# Mutating a minibinder against a Streptomyces Hsp90 activator homologue

The target is the Activator of Hsp90 ATPase homologue 1/2-like C-terminal domain-containing protein from Streptomyces.

Target sequence: MPIAHGTGERRDGDHWLLHFAPHLAEAYETVWQALTTPEGLRGWLAEAEVLERHLGGAVALRWLTGPGRLYSGRVTAWDVERVAEYTLAEHGRIRFHLEPLGTDSTLIRFTNERQGSEADLPAGLAGWHEHFLLLESYLSGTPADWPAWTDTRRTALRTQYE

Starting minibinder: MSLRERELEAGKEQVVKYAMDNEEFITEEGFERLVRDTMSPETYELLLADALELWRRERRRRGR

Predicted structure:
Amino acid sequence: MPIAHGTGERRDGDHWLLHFAPHLAEAYETVWQALTTPEGLRGWLAEAEVLERHLGGAVALRWLTGPGRLYSGRVTAWDVERVAEYTLAEHGRIRFHLEPLGTDSTLIRFTNERQGSEADLPAGLAGWHEHFLLLESYLSGTPADWPAWTDTRRTALRTQYE
Amino acid sequence: MSLRERELEAGKEQVVKYAMDNEEFITEEGFERLVRDTMSPETYELLLADALELWRRERRRRGR
Repeated sequence: MPIAHGTGERRDGDHWLLHFAPHLAEAYETVWQALTTPEGLRGWLAEAEVLERHLGGAVALRWLTGPGRLYSGRVTAWDVERVAEYTLAEHGRIRFHLEPLGTDSTLIRFTNERQGSEADLPAGLAGWHEHFLLLESYLSGTPADWPAWTDTRRTALRTQYE
Repeated sequence: MSLRERELEAGKEQVVKYAMDNEEFITEEGFERLVRDTMSPETYELLLADALELWRRERRRRGR
């Protein structure tokens, strides 16, 4: 199934909650590894320079879709193979809740709670949508090739969210 | 002890330690919210009572 479009919900002021629910054709143990190991994360999201895998652990992620800034924070939820949450500077609270739908099928209930204006919402949604497409490819055996990555698909997605 | 039972025991210890180290003045209601927010709903249901009991014991041990 294609990645369903995400949505944004305003909380208070410039505080937003982004939602996605990607359905992945993989076992939840495999999906967990993709979300919670440096090797997994580099394949679809970011380079993990620090990842202490427990509640309160240190996290430092470097996105490779831009100038390579490092974003630091903490693990703010941790329930092995069910919930992982990283709360990072600027990106905010990033939560993955895994629901197995069968032996080889997993739903991620994803939220990102962050600061930003309403004008920033399409870019935020397009960014996460792009990363979930990369996750689907990673799980299918094709890790992201960051040197070859271009902004073409993310830009098209942004137009869809505008 | 099954793998799941080991995970639940570790999860209980993890959340209590986190609360004791980082949330000195948390109320019981606040601790319940911490457990709910850091775990899946399934884990919360299975773990909360034991986590509360351990947290209360650790508060008493530390004079809080």

All structures and binding changes here are computational predictions, not measurements.

## 1. E7D, Y18M and D37N

Binder Glu7 forms a salt bridge with target Arg82 but lies near target Glu81, a like charge. Tyr18 rests on target Leu55 and Gly56, and Asp37's backbone hydrogen-bonds to target Arg95. Predicted affinity following these mutations turns out about unchanged, so the starting design remains the baseline.

Asp7 touches target Val80, Met18 keeps only Leu55, and Asn37 preserves the backbone bond. Binder Arg4 gains a salt bridge to target Asp79 while binder Gln14 loses its hydrogen bonds, so gains and losses may cancel.

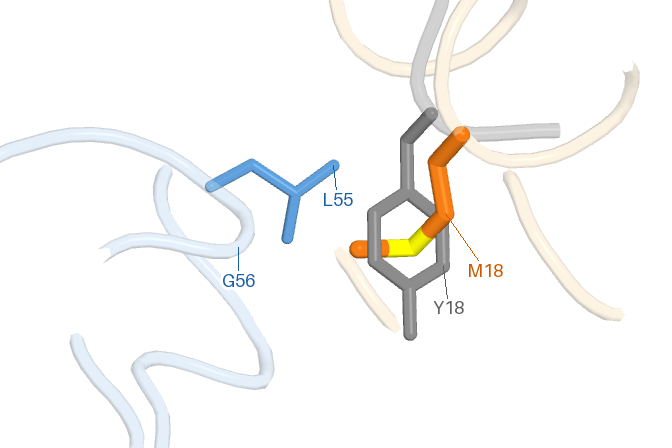
Y18M, with the old side chain gray, the new one orange, and target Leu55 and Gly56 blue. Each close-up shows one of several predicted models, with close polar atoms joined by dashes; the description keeps to bonds found in a majority of the models.

## 2. T38I, E42I and T43A

Binder Thr38 packs against target Leu55 and Ala77 and bonds backbone to backbone with Trp78. Glu42 pairs with target Arg82, and Thr43 hydrogen-bonds to target Asp79. The computed verdict on binding is strongly unfavorable.

No reliable bound arrangement emerges. Crowding at position 38 or lost polar contacts could be responsible.

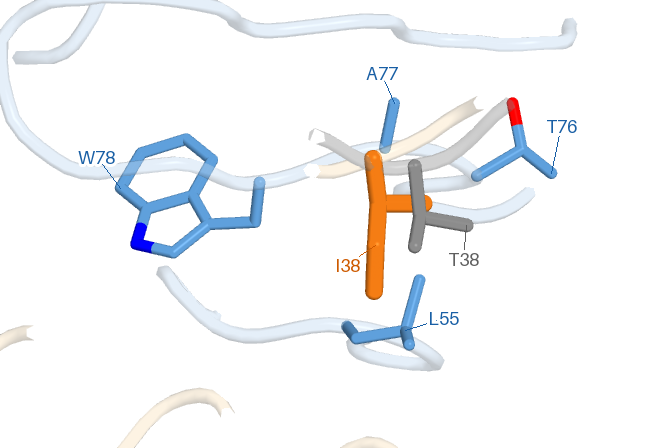
T38I laid onto the baseline pose, beside target Leu55, Thr76, Ala77 and Trp78.

## 3. M20L

Met20, in the binder's first helix, makes no lasting target contact. Against the baseline, M20L likely ties on predicted binding and is not kept. Leucine makes none either, which probably explains the tie.

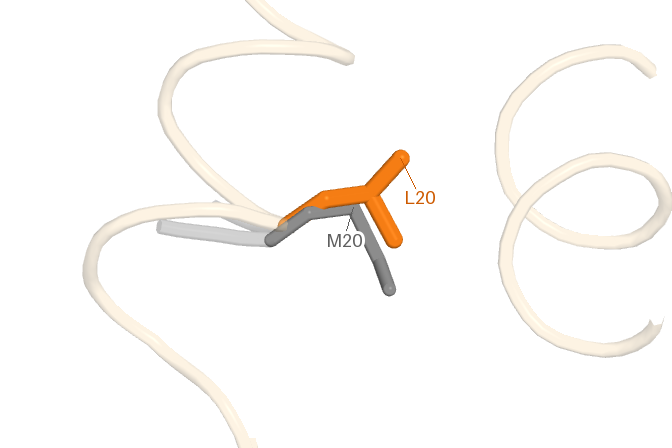
M20L, with no target residue near enough to draw.

## 4. L3K

Leu3, early in the same helix, also lacks a steady target partner. The L3K candidate is predicted to gain affinity and becomes the baseline.

Lys3 forms a salt bridge with target Glu81. Reaching this acidic loop residue with a long, positive side chain apparently outweighs the lost contact between binder Val15 and target Leu55.

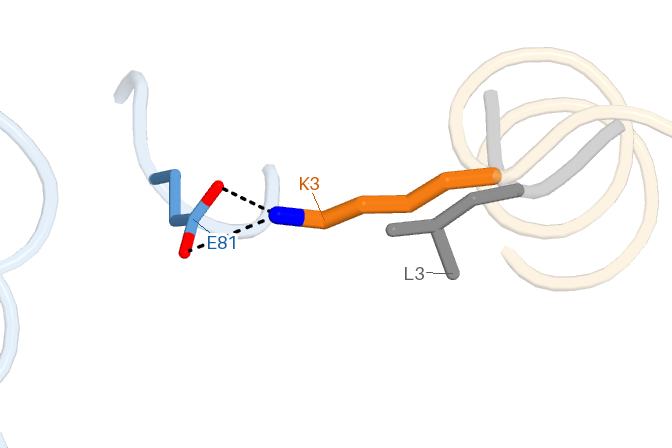
L3K beside target Glu81.

## 5. R36F

Arg36, in the binder's second helix, only grazes target Arg95. With R36F, modelled engagement likely remains steady, and the baseline stands. Phenylalanine also just brushes Arg95, suggesting that charge matters little here.

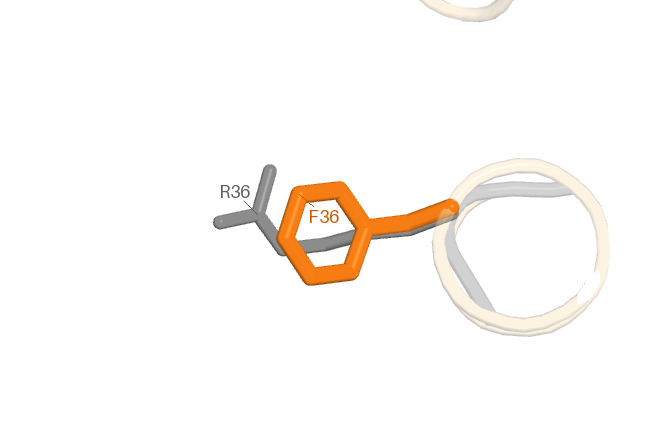
R36F, with no target residue close enough to show.

## 6. Y18W, R36K and E42A

Binder Tyr18 covers target Leu55 and Gly56, Arg36 skims target Arg95, and Glu42 pairs with target Arg82. Predicted affinity following these mutations turns out much lower.

Trp18 retains only Leu55, while Lys36 and Ala42 make no steady contact. A poorly fitting larger ring, the missing salt bridge, or both may be at fault.

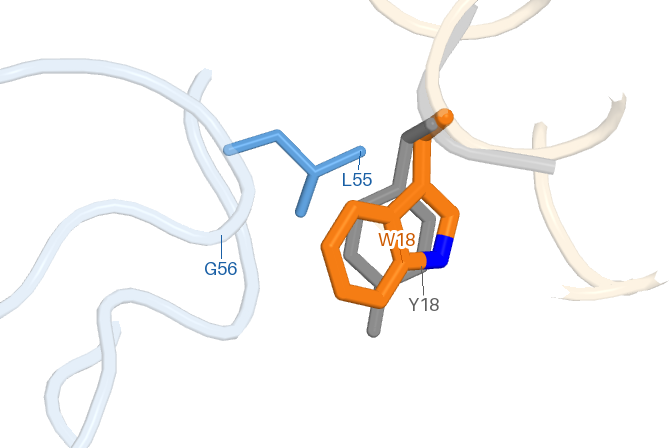
Y18W beside target Leu55 and Gly56.

## 7. Y18V

This candidate changes only binder Tyr18, which lies against target Leu55 and Gly56. The computed call on binding is strongly unfavorable.

Val18 keeps Leu55 and loses Gly56, but so does methionine in candidate 1, which ties. Losing Gly56 is therefore an incomplete explanation. Short, branched valine may cover Leu55 less well than tyrosine or flexible methionine.

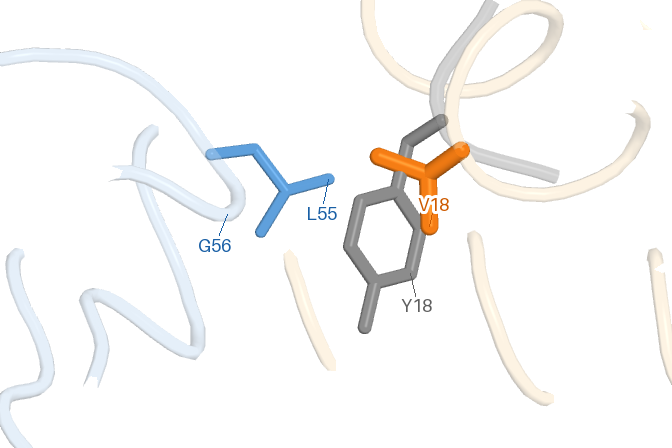
Y18V beside target Leu55 and Gly56.

## 8. R4E, M39L and S40Q

Binder Arg4 leans on target Arg82 despite their like charges. In the binder's loop, Met39 touches target Asp79, while Ser40 contacts Arg82 and hydrogen-bonds to Asp79 through both backbone and side chain. Against the baseline, this candidate likely loses heavily on predicted binding.

It has no dependable pose. Glutamine may be too long to reproduce serine's bonds, though the other mutations could contribute.

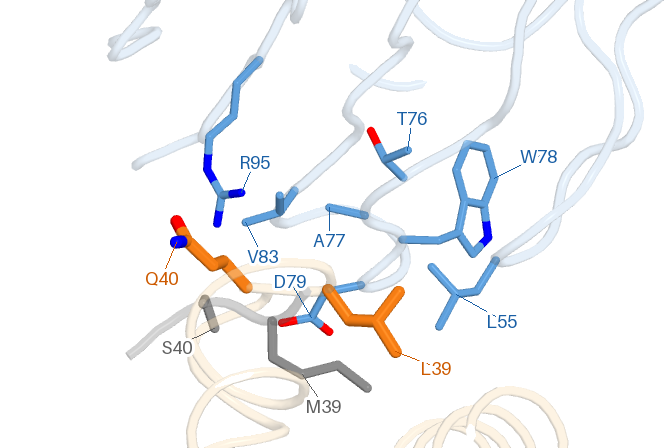
S40Q and M39L laid onto the baseline pose, with target residues including Trp78, Asp79 and Arg95.

## 9. R4G

Here binder Arg4 alone changes, giving up the side chain that rests on target Arg82. The R4G candidate is expected to lose substantial affinity.

Gly4 makes no steady contact, and binder Glu42 loses its salt bridge to Arg82. Arginine may organize this patch, and glycine may also loosen the helix.

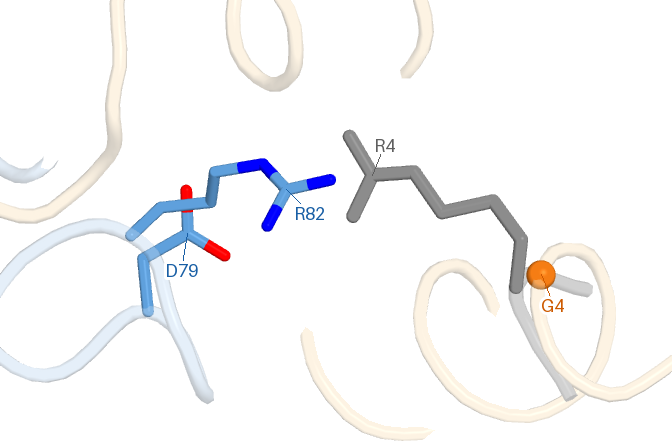
R4G with target Asp79 and Arg82.

## 10. K3E, R36L and M39V

Binder Lys3 pairs with target Glu81, Arg36 grazes target Arg95, and Met39 touches target Asp79. With these mutations, modelled engagement likely fades.

Glu3 loses the salt bridge, a plausible cause given candidate 4. Leu36 still grazes Arg95, and Val39 keeps Asp79 while adding a backbone bond to Arg95. Elsewhere, binder Gln14 loses its bond to target Trp78, and Thr38 its contact with target Ala77.

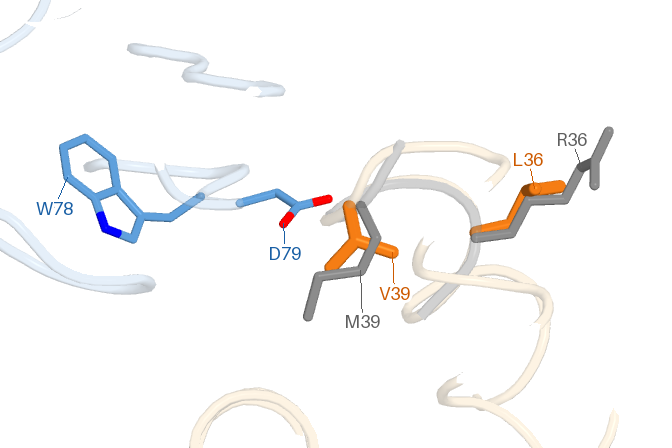
M39V and R36L with target Trp78 and Asp79.

## 11. E7N, L47I and D50A

Binder Glu7 pairs with target Arg82 near negative Glu81. Leu47 and Asp50, in the binder's third helix, have no steady target contacts. Predicted affinity following these mutations turns out higher, and all three join L3K in the baseline.

Asn7 packs against target Val80, while binder Lys3 adds a salt bridge to target Glu29 and packs against Glu81. Ile47 and Ala50 remain out of contact. Removing negative charge may ease the approach to this acidic patch, but no mutation is isolated.

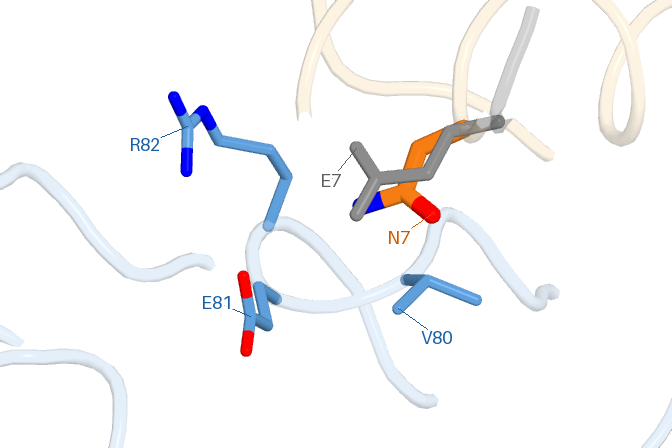
E7N with target Val80, Glu81 and Arg82.

## 12. T43R

Thr43, in the binder's third helix, touches and hydrogen-bonds to target Asp79. For T43R, the computed verdict on binding is strongly unfavorable.

Arg43 makes a salt bridge to Asp79 and bonds to target Val80's backbone, but approaches positive Arg82. Binder Arg4 loses the Asp79 salt bridge it has in this baseline, and Lys3 stops packing against target Glu81. The new contacts seem to displace more useful ones.

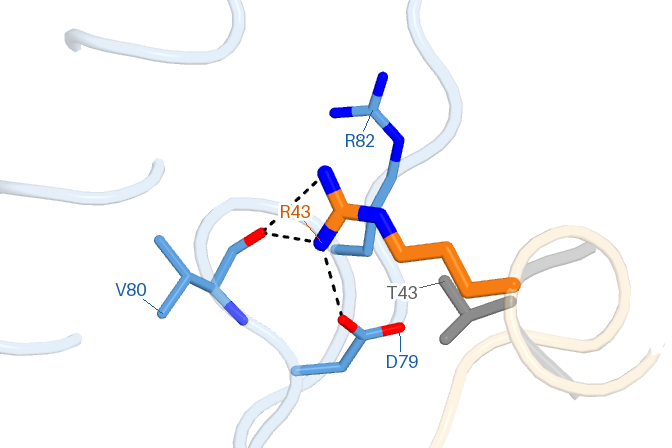
T43R with target Asp79, Val80 and Arg82.

## 13. Q14E

Gln14, in the binder's first helix, packs against target Leu55 and Trp78 and hydrogen-bonds to their backbones. Q14E likely ties with the baseline on predicted binding and is not adopted.

Glu14 keeps the Leu55 interactions and trades Trp78 for target His54, apparently an even exchange.

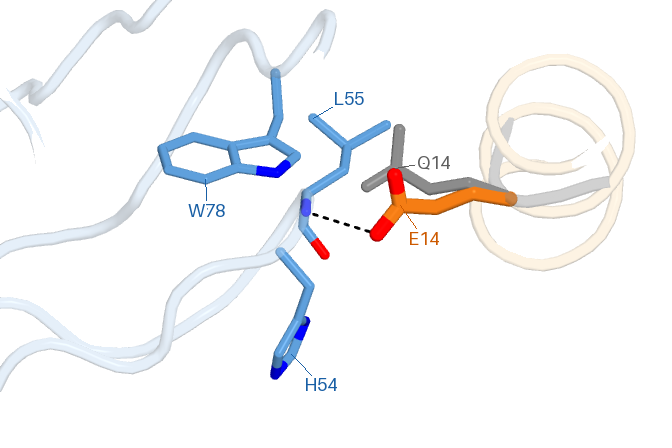
Q14E with target His54, Leu55 and Trp78.

## 14. M39I, P41H and T43R

Binder Met39 and Thr43 contact target Asp79, Met39's backbone now bonds to target Arg95, and Pro41 rests on target His97. This candidate is predicted to lose affinity.

Ile39 drops the Arg95 bond, His41 scarcely reaches His97, and the rearrangement seen with T43R recurs. New packing of binder Thr38 on target Trp78, and Ser40 on target His97, may explain why the loss is milder than with T43R alone.

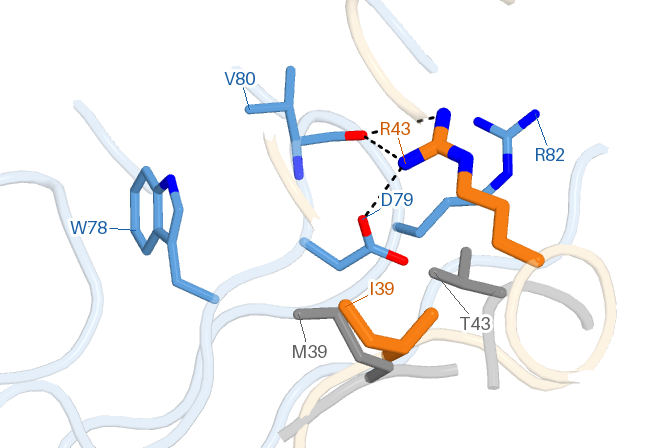
T43R and M39I with target Trp78, Asp79, Val80 and Arg82.

## 15. R4E, Y18T and D37W

Binder Arg4 engages target Asp79 and Arg82, Tyr18 covers target Leu55 and Gly56, and Asp37's backbone bonds to target Arg95. With these mutations, modelled engagement likely fades sharply.

Trp37 keeps that bond and adds contacts with target Glu85 and Arg93. However, Glu4 merely brushes target Tyr28, and Thr18 retains only Leu55. Candidates 7 and 9 suggest that these losses dominate.

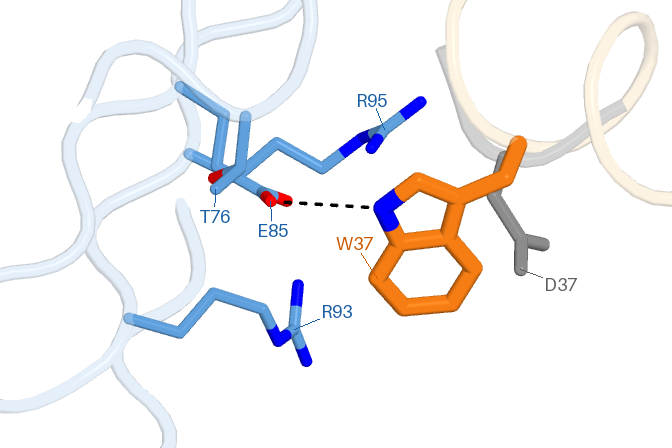
D37W with target Thr76, Glu85, Arg93 and Arg95.

## 16. N7Q, D37E and T43E

Binder Asn7 touches target Val80, Asp37 bonds to target Arg95, and Thr43 to target Asp79. Predicted affinity following these mutations turns out far lower.

No trustworthy pose is found. Repulsion between Glu43 and target Asp79 is a reasonable but unproven explanation.

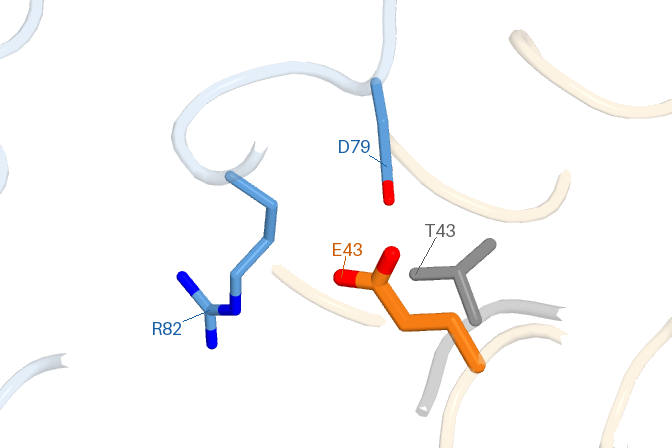
T43E laid onto the baseline pose, beside target Asp79 and Arg82.

## 17. D37E

Binder Asp37, hydrogen-bonded to target Arg95, now changes alone. The computed call on binding is neutral, and the baseline stays.

Glu37 keeps the bond, presumably because it uses the backbone. This points to T43E or N7Q as the problem in candidate 16.

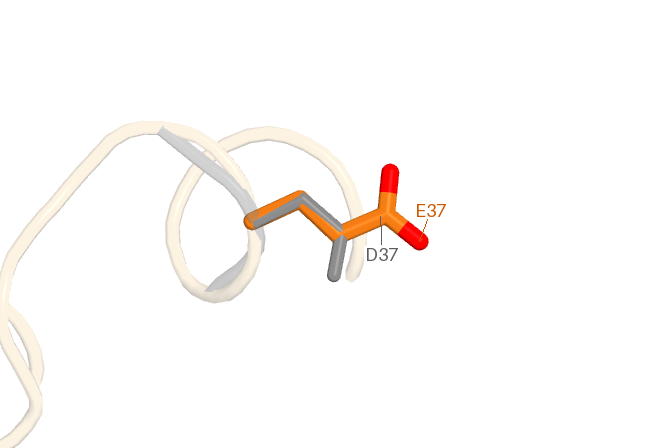
D37E, with no target residue near enough to draw.

## 18. D37L, M39V and E42D

Binder Asp37 and Met39 bond through their backbones to target Arg95, Met39 touches target Asp79, and Glu42 now only grazes target Arg82. Against the baseline, this candidate likely ties on predicted binding and is not kept.

Leu37 and Val39 preserve their predecessors' contacts. Asp42 has none, but there was probably little to lose.

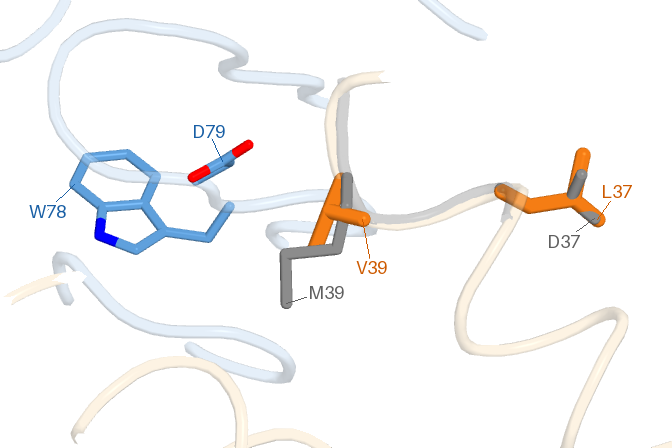
M39V and D37L with target Trp78 and Asp79.

## The final design and what the target favors

Candidate 11, carrying L3K, E7N, L47I and D50A, is the best overall. Its interface is confidently modelled, and it is predicted to bind far better than the start.

Final sequence: MSKRERNLEAGKEQVVKYAMDNEEFITEEGFERLVRDTMSPETYELILAAALELWRRERRRRGR

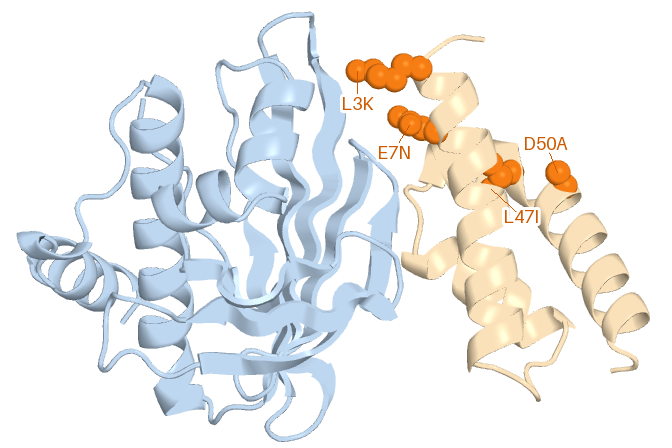
The final complex, with the target pale blue, the binder pale orange and the mutated side chains as orange spheres.

Along the binder's first helix, the predictions favor lysine at position 3 for target Glu29 and Glu81, arginine at 4 for target Asp79 and Arg82, and possibly neutral asparagine at 7 against target Val80. Around target Leu55, they favor glutamine or glutamate at 14, tyrosine at 18 and threonine at 38. Near target Asp79, they favor small hydroxyl side chains at 40 and 43, although Ser40, like Thr38, is changed only alongside other residues.

Binder positions 20, 36, 37 and 39 appear more tolerant. The predictions argue against acidic residues at 3, 4 or 43, glycine at 4, short branched residues at 18, and arginine at 43, even though that arginine adds contacts of its own.